Interviewer: The target is an ANR family transcriptional regulator from Enterobacterales: MSQGMSVKRNVRNIRYYYVAEAAAIAESFGEYERAGKLWLKASRLSRRQINAEWSEHRSQFCHSVLRNGWS

The starting antibody Fv, numbered sequentially along each chain, is: VH: QVQLVQSGAEVKKPGASVKLSCKASGFPLINLDISWVRQAPGQGLEWMGEIYPKEGIINYAQKFQGRVTITADTSTSTAYMELSSLRSEDTAVYYCARQESLVAGPYPDYTAYWLASWGQGTLVTVSS VL: DIQMTQSPSSLSASVGDKVTITCHASQGIYDRLAWYQQKPGKAPKPLIYAAVIELSGVPSRFSGGGSGADYTLTISSLQPEDFATYYCQQSGGTPLTFGQGTKVEIK

The two are predicted to dock like this:
């Protein structure tokens, strides 16, 4: 019951949340190239500055891992 | 990684039943959500139902309610689909597929589902 | 049930062409849309989920778009291995339903 009550209104920008979730999952599996691309996609979908900045920083982190060979 | 291997082709007469198997490897069946989908020759895809073995939940498409039974045996890592009262229009390739999902962040009512890994399909031919 | 209507039902195209397939849902599905490729004699293969997310290993020429009730699959430069039938699938409601398919053929 409680889940449905909190989201009965239409969710604006649902696409950001799908893409960010997929990015986080890819990152958690160490798939940094895929994760970086998905975080960049999420940042471009964000309508809120805090989400855009966070997503872009995650993308930069993923690319830094790839560039420097960090694991 | 997940592999689904289905039982062999079947030839049946109208009024008979068929029980198809789908053996999973590479991941415990208890943690796999399985959909069954069929495709008549030259036709599109038709979802028949699903099983969530961990939760013990089974859902059927209304069109098949009363004729289809979906089960899972986690001890043998095998899912089954049985279709009864067969008719010629039930001639099709029957697929099992692993269902995956993605929650939209904090909005679980907006969970997306898709069929990630598919078995090779089983042809069931129903003829007089 | 949510009905899914694909357009076109078939098309002829040349290698290198841009191909766009559309999928219309009978109600809004909020990106709960997947795309599949199927070649003769084989099971469908997922390409895109959540309307816009490519599965790992899917070539970058495949992309998803659209929103609400109307979605697109675009192949930016058609390759010989892309001649197949494409299906959309909604998960906005039960039962899961598929579009009728779009056959992409060599011109």
């Amino acid at each position: 019951m409680s889940q449905g009550m909190s989201v009965k209104r239409n969710v604006r920008n649902i696409r950001y949340y799908y893409v960010a979730e997929a990015a986080a999952i890819a990152e958690s599996f160490g798939e940094y190239e895929r994760a970086g691309k998905l975080w960049l996609k999420a940042s471009r979908l964000s309508r809120r500055q805090i989400n855009a900045e966070w997503s872009e920083h995650r993308s930069q982190f993923c690319h830094s891992v790839l560039r420097n060979g960090w694991s | 990684q997940v592999q689904l291997v289905q039982s062999g082709a079947e030839v049946k007469k109208p009024g008979a039943s068929v029980k198809l198997s789908c053996k999973a490897s590479g991941f415990p069946l208890i943690n796999l959500d399985i959909s069954w989908v069929r495709q008549a020759p030259g036709q599109g895809l038709e979802w028949m139902g699903e099983i969530y073995p961990k939760e013990g939940i089974i859902n059927y498409a209304q069109k098949f309610q009363g004729r289809v039974t979906i089960t899972a045996d986690t001890s043998t890592s095998t899912a089954y689909m049985e279709l009864s009262s067969l008719r010629s229009e039930d001639t099709a390739v029957y697929y099992c597929a692993r269902q995956e999902s993605l929650v939209a962040g904090p909005y679980p009512d907006y969970t997306a589902y898709w069929l990630a890994s598919w078995g090779q399909g089983t042809l069931v031919t129903v003829s007089s | 049930d949510i009905q899914m209507t694909q357009s076109p039902s078939s098309l002829s195209a040349s290698v290198g062409d841009k191909v766009t397939i559309t999928c219309h849902a009978s109600q809004g599905i909020y990106d709960r849309l997947a795309w599949y490729q199927q070649k003769p004699g084989k099971a469908p293969k997922p390409l895109i989920y959540a309307a816009v997310i490519e599965l790992s290993g899917v070539p970058s020429r495949f992309s998803g778009g659209g929103s609400g009730a109307d979605y697109t699959l675009t192949i930016s430069s058609l390759q010989p291995e892309d001649f197949a039938t494409y299906y959309c699938q909604q998960s906005g409601g039960t039962p899961l339903t598929f579009g009728q398919g779009t056959k992409v053929e060599i011109k």

Designer: Every structure and binding outcome here comes from prediction, and nothing is measured.

Interviewer: The first trial is heavy-chain L102N, in CDR-H3, where leucine packs against target Y18, E21 and A22. Would binding get stronger?

Designer: No, it is predicted to weaken sharply, with no reliable pose. Asparagine is probably too polar for this patch of helix.

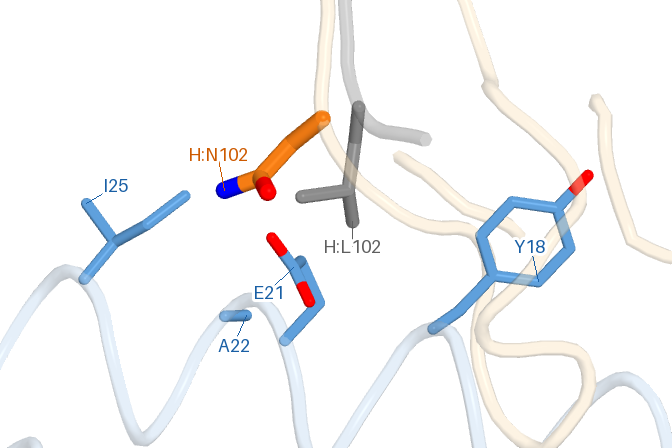
Heavy-chain L102N overlaid on the template's pose near target Y18, E21, A22 and I25, with the old side chain gray, the new orange and target residues blue. Throughout, dashed lines are the polar contacts of just the one model drawn; some don't hold up in repeat predictions, and the text doesn't count them.

Interviewer: Light-chain V52, in CDR-L2, rests against target R15 and K41, with a backbone hydrogen bond to K41. Would V52D compromise the hold?

Designer: Yes, severely: the prediction finds no convincing pose. Despite the positive neighbors, valine probably suits their hydrocarbon stems better than aspartate does.

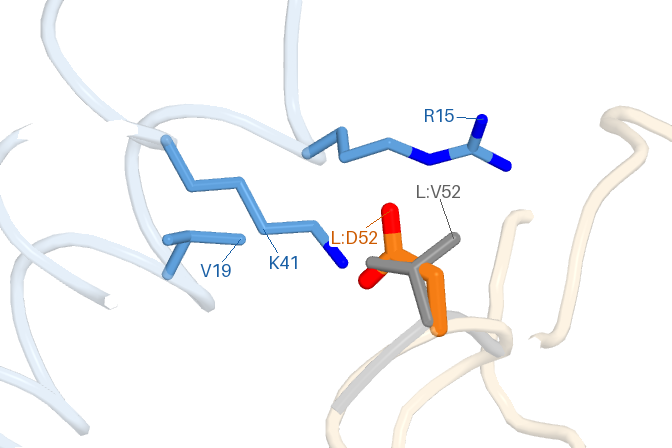
Light-chain V52D overlaid on the template's pose near target R15, V19 and K41.

Interviewer: Light-chain Y30, in CDR-L1, only grazes target I14 and Y18. What does Y30L do?

Designer: Predicted binding holds steady. Leucine brushes those residues and target V11, so the ring seems dispensable. The template keeps tyrosine.

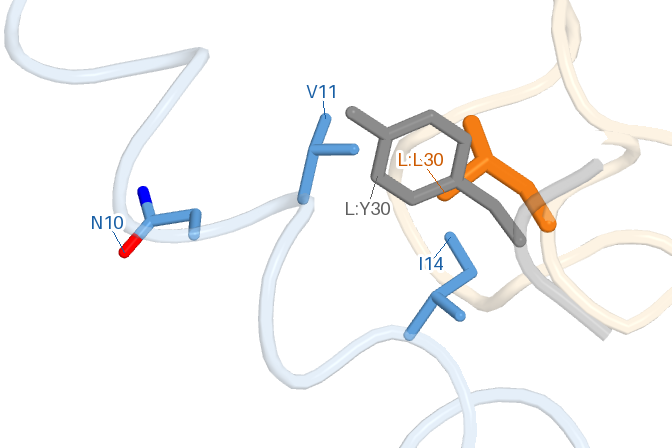
Light-chain Y30L near target N10, V11 and I14.

Interviewer: Next is heavy-chain D109G+Y110F with light-chain L55E. D109 grazes target Q3, and L55 target R34. Y110 packs against target V11 and I14, with a backbone hydrogen bond to target Y18. Would binding improve?

Designer: No, predicted binding falls steeply and the pose becomes uncertain. Glycine might loosen CDR-H3, but this trial cannot separate the changes.

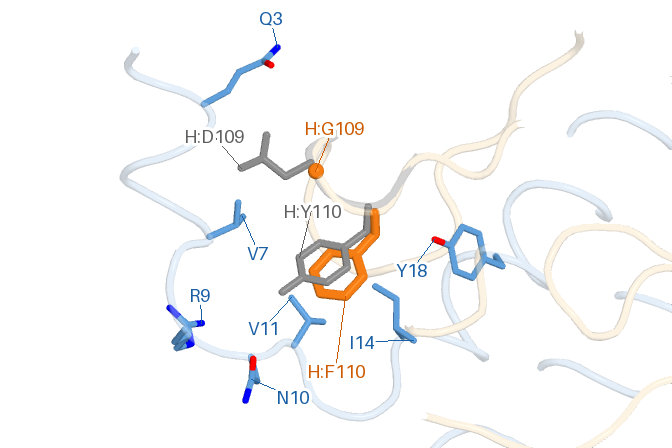
Heavy-chain D109G+Y110F overlaid on the template's pose near target Q3, V11, I14 and Y18.

Interviewer: Consider heavy-chain G105P+Y110R with light-chain D31K. G105 skims target Y17 and E21, and Y110 covers target V11 and I14. D31 touches target I14 and Y18 and forms a salt bridge with target R15. Would the hold suffer?

Designer: Yes, greatly, with no dependable pose predicted. Lysine could repel target R15 and proline could distort the loop, though neither is isolated.

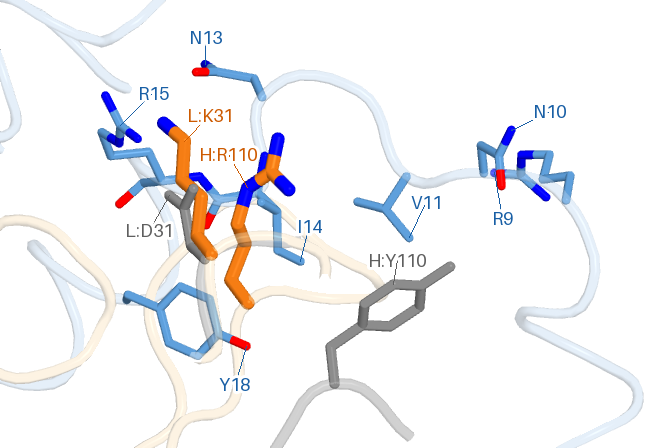
Heavy-chain Y110R and light-chain D31K overlaid on the template's pose near target V11, I14, R15 and Y18.

Interviewer: What does heavy-chain L102Y+P108Q+Y110L do? L102 and Y110 flank target Y18, while P108 has no lasting contact.

Designer: It weakens predicted binding drastically, leaving no settled pose. Tyrosine may crowd leucine's spot, or losing proline may relax the loop.

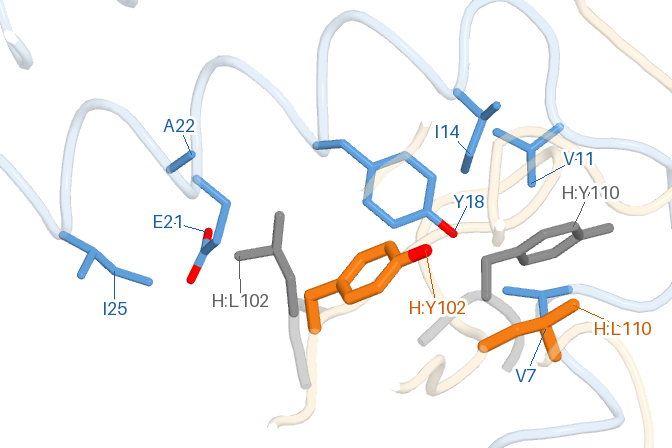
Heavy-chain L102Y+Y110L overlaid on the template's pose near target V11, I14, Y18, E21 and A22.

Interviewer: Would heavy-chain L102R, replacing the leucine against target Y18, E21 and A22, strengthen binding?

Designer: No, binding is predicted to weaken. Arginine lies against target I25 instead. Light-chain S56 gains contact with target R34, but light-chain Y49 loses its hydrogen bond there. Arginine's long stem may preserve some packing without matching leucine's fit.

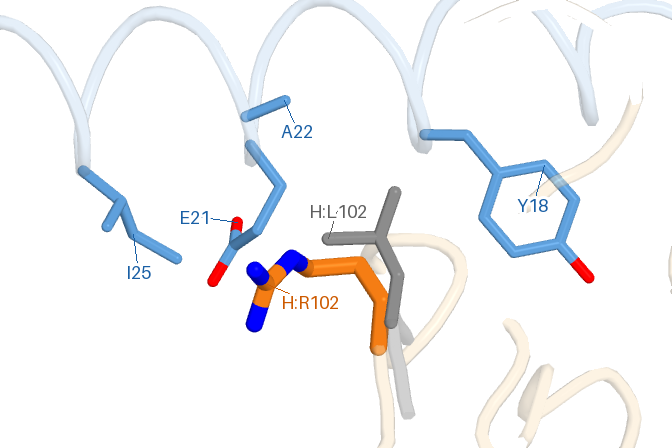
Heavy-chain L102R near target Y18, E21, A22 and I25.

Interviewer: Take heavy-chain Y107S+Y110F with light-chain L55V. Y107 leans on target I14 and Y17, Y110 on target V11 and I14, and L55 grazes target R34. Is the hold compromised?

Designer: Yes, the modelled hold loosens. S107 makes no steady contact, and F110 keeps target I14 and the backbone bond but loses target V11. V55 still grazes target R34, which light-chain S56 now meets. Losing the ring at 107 is a plausible cause.

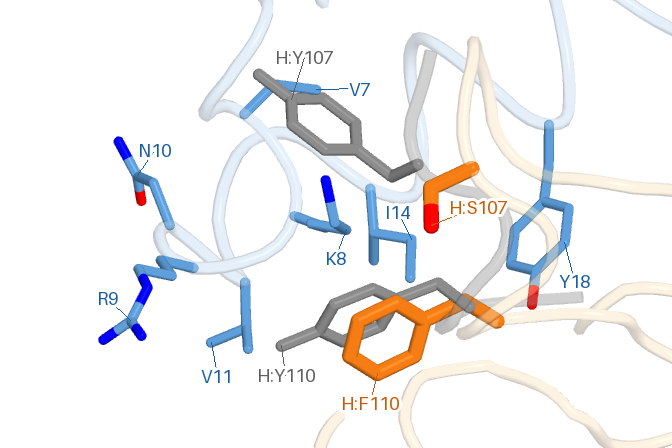
Heavy-chain Y107S+Y110F near target V11, I14 and Y18.

Interviewer: What does heavy-chain Y110F do alone, where tyrosine covers target V11 and I14?

Designer: Nothing notable to predicted binding, so the template stands. Phenylalanine keeps both contacts and the backbone bond to target Y18, suggesting the hydroxyl adds little. The earlier losses involving Y110F probably depend on its companions.

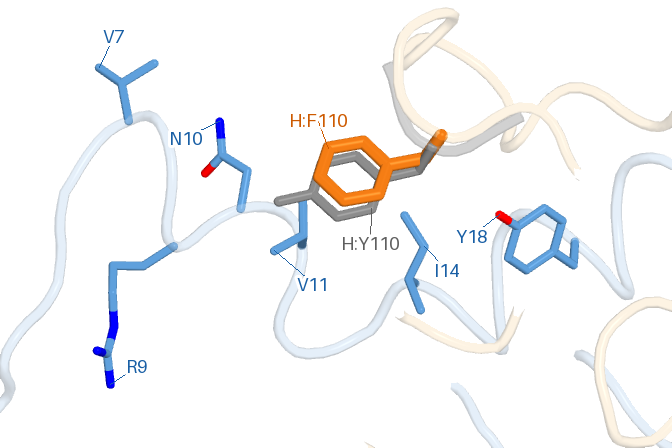
Heavy-chain Y110F near target V11, I14 and Y18.

Interviewer: Now heavy-chain Y107V with light-chain R32M+A50W. Y107 contacts target I14 and Y17, A50 sits against target Y18, and R32 brushes that same ring. Would binding get stronger?

Designer: No, it is computed to be far weaker, without a trustworthy pose. Tryptophan may not fit alanine's space, and valine may cover too little, but the cause is unresolved.

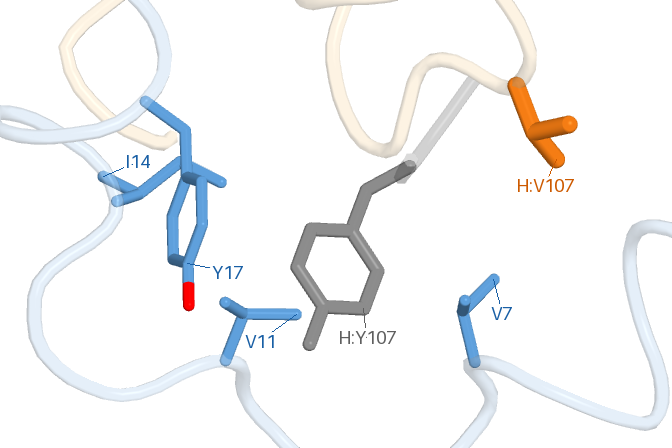
Heavy-chain Y107V overlaid on the template's pose near target V7, V11, I14 and Y17.

Interviewer: Would heavy-chain L102D, at the leucine touching target Y18, E21 and A22, compromise the hold?

Designer: Yes, heavily, and no clear pose is predicted. Aspartate probably sacrifices nonpolar packing, as asparagine does, while also repelling target E21.

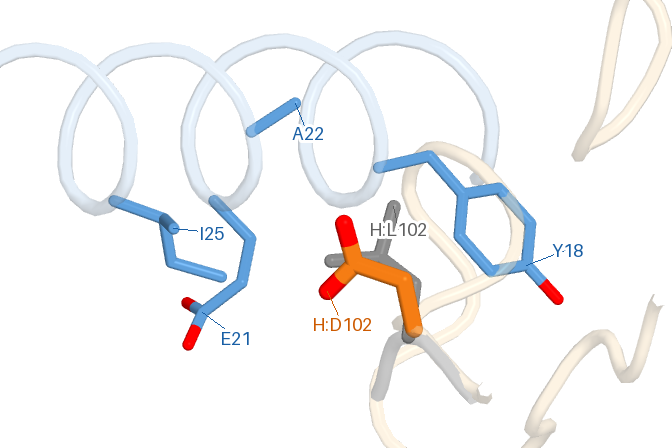
Heavy-chain L102D overlaid on the template's pose near target Y18, E21, A22 and I25.

Interviewer: Light-chain A51 has only a glancing contact with target R15. What does A51Q do?

Designer: It weakens predicted binding. Glutamine adds no firmer contact, while light-chain Y49 loses its hydrogen bond to target R34 and light-chain V52 its packing against target K41. The extra bulk may displace CDR-L2.

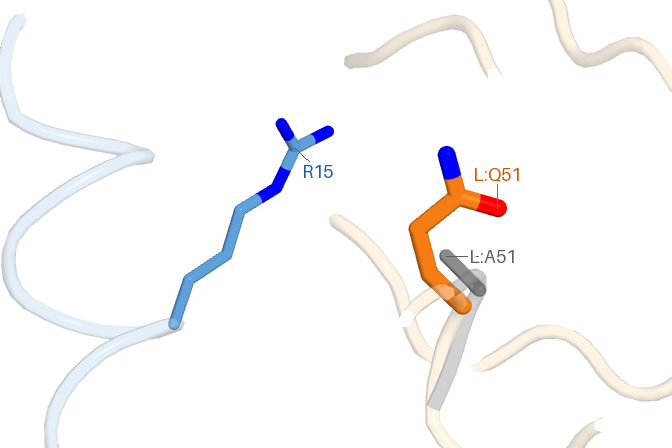
Light-chain A51Q near target R15, with the old binder overlaid on the new pose.

Interviewer: Next comes heavy-chain G105K+D109E with light-chain R32M. All three old residues make light contact: G105 with target Y17 and E21, D109 with target Q3, and R32 with target Y18. Would binding strengthen?

Designer: Yes, predicted binding improves, and this becomes the template. K105 packs against target E21 and forms a salt bridge with it. E109 lies along target K8 and engages target R9 through a salt bridge and a hydrogen bond to its backbone. M32 only skims target K8 and Y18.

Nearby, heavy-chain P106 and Y107 pick up target R9, and heavy-chain A104 reaches target Y17, although heavy-chain Y110 loses its backbone bond to target Y18. Long side chains reaching opposite charges plausibly explain the gain, but no single change can claim it.

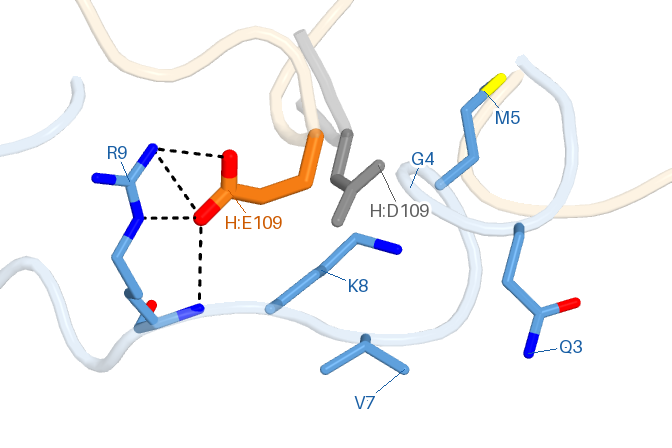
Heavy-chain D109E near target Q3, K8 and R9.

Interviewer: Consider heavy-chain P106Y+Y110E with light-chain V52Q. P106 rests on target Y17, with a backbone bond to target R9. Y110 now covers target K8, V11 and I14 and hydrogen-bonds to the backbone of target R9. V52 sits against target R15 and K41. Would the hold suffer?

Designer: Yes, the predicted loss is large, with no credible pose. Removing proline could reshape the loop, and glutamine may spoil valine's nonpolar fit, but the effects are entangled.

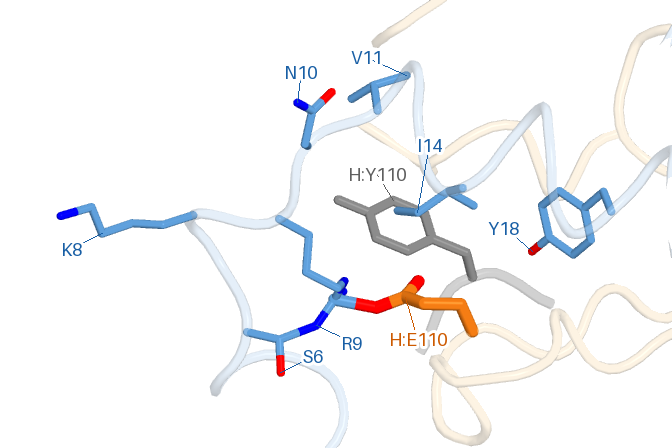
Heavy-chain Y110E near target K8, R9, V11, I14 and Y18.

Interviewer: What does heavy-chain A112I with light-chain D31Y+E54V do? A112 and D31 touch target Y18, D31 pairs with target R15, and E54 has a backbone bond to target R34.

Designer: It greatly weakens predicted binding, and the pose is unresolved. Crowding around target Y18 and losing the salt bridge are both possible reasons.

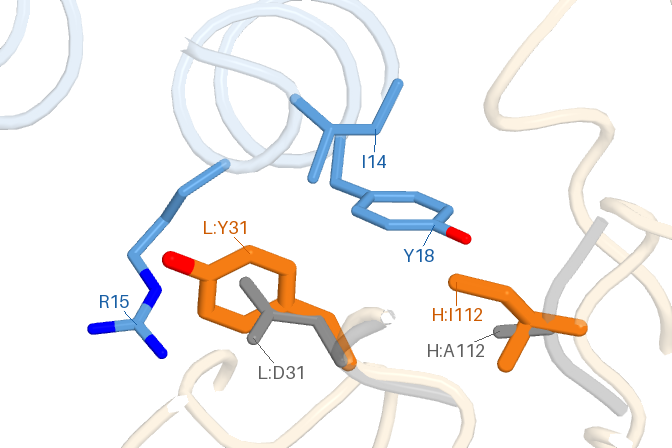
Heavy-chain A112I and light-chain D31Y overlaid on the template's pose near target I14, R15 and Y18.

Interviewer: Heavy-chain Y52, in CDR-H2, makes no stable contact with the target. Would Y52R strengthen binding?

Designer: Yes, binding is predicted to strengthen, and the template takes this change. Arginine makes no stable contact either, so the contacts do not explain the gain.

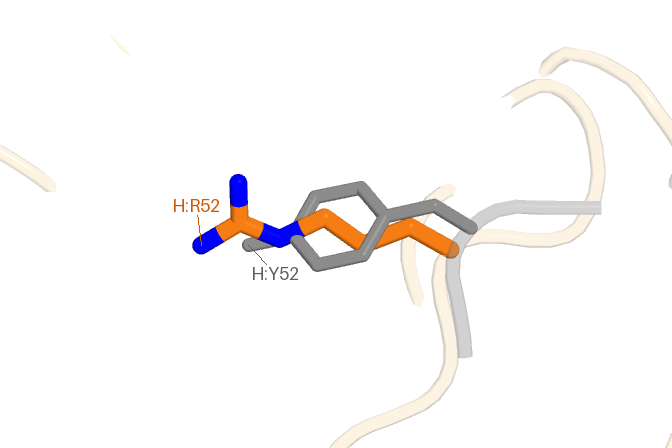
Heavy-chain Y52R, with no target residue close enough to draw.

Interviewer: Would heavy-chain Y110E alone compromise the hold, given tyrosine's contacts with target K8, R9, V11 and I14?

Designer: Unlikely; the predicted hold stays about the same, and the template keeps tyrosine. Glutamate retains target I14, forms a salt bridge with target R12 and restores the backbone bond to target Y18. Heavy-chain P106 and Y107 let go of target R9, and Y107 trades target V11 for R12. New contacts apparently offset lost ones, which shifts suspicion for the earlier loss toward heavy-chain P106Y or light-chain V52Q.

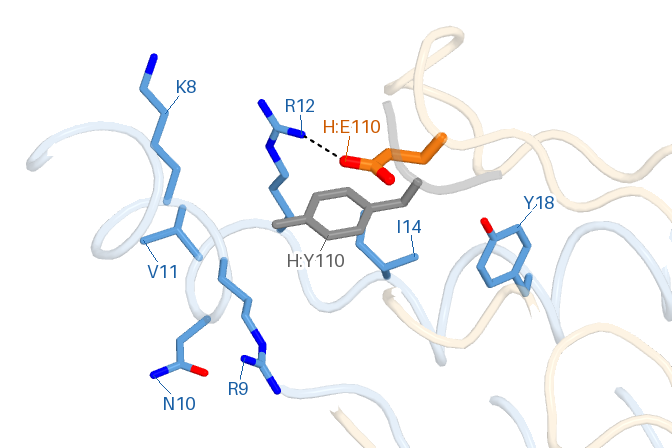
Heavy-chain Y110E near target R9, V11, R12, I14 and Y18.

Interviewer: What does light-chain L55E do alone, where leucine just brushes target R34?

Designer: Predicted binding holds steady, so it is not adopted. Glutamate also only brushes target R34, and a new salt bridge from light-chain E54 to target K41 brings no clear benefit. Position 55 seems peripheral.

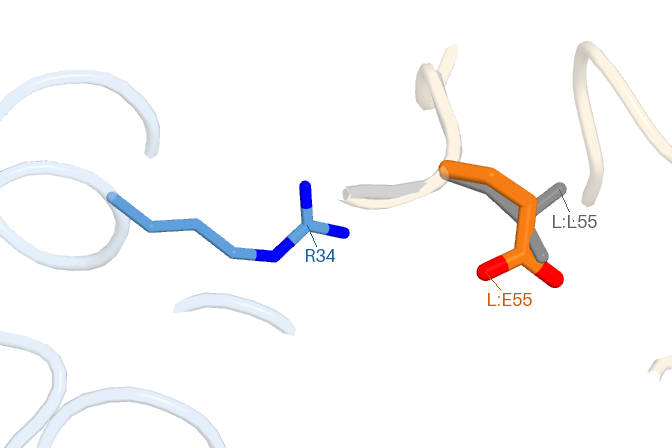
Light-chain L55E near target R34.

Interviewer: Which design comes out best overall?

Designer: The one carrying heavy-chain Y52R+G105K+D109E and light-chain R32M. Its predicted binding is far better than the start's, with moderate confidence in the interface. Its sequence is: VH: QVQLVQSGAEVKKPGASVKLSCKASGFPLINLDISWVRQAPGQGLEWMGEIRPKEGIINYAQKFQGRVTITADTSTSTAYMELSSLRSEDTAVYYCARQESLVAKPYPEYTAYWLASWGQGTLVTVSS VL: DIQMTQSPSSLSASVGDKVTITCHASQGIYDMLAWYQQKPGKAPKPLIYAAVIELSGVPSRFSGGGSGADYTLTISSLQPEDFATYYCQQSGGTPLTFGQGTKVEIK

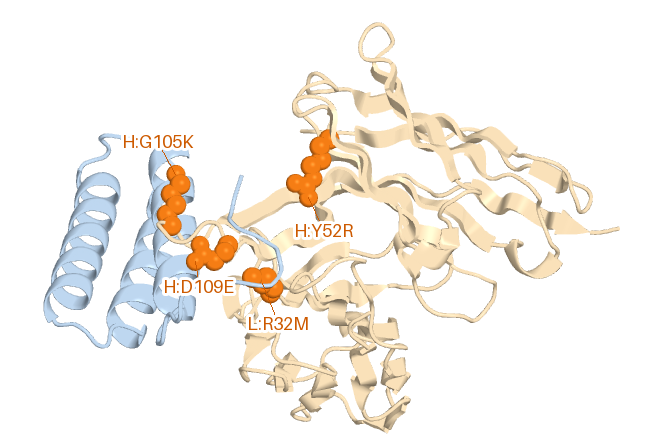
The final complex, target pale blue and binder pale orange, with side chains that differ from the start as orange spheres.

Interviewer: What does this target want from a binder?

Designer: The predictions favor compact nonpolar side chains around the helix bearing target Y18: heavy-chain L102, A104 and A112, and light-chain A50, V52 and I53. Heavy-chain P106 and Y107 cover target Y17, while heavy-chain 110 meets target I14 and tolerates tyrosine, phenylalanine or glutamate.

Around that core, they favor opposite charges: light-chain D31 for target R15 and, as part of a joint change, heavy-chain K105 for target E21 and heavy-chain E109 for target R9. They also favor heavy-chain R52, for unclear reasons, and keeping light-chain Y49 bonded to target R34.

They disfavor polar or charged replacements for heavy-chain L102, aspartate at light-chain 52 and glutamine at light-chain 51. Combined changes also caution against shrinking heavy-chain Y107 or enlarging the alanines beside target Y18. A nearby opposite charge seems a poor reason to give up snug nonpolar packing.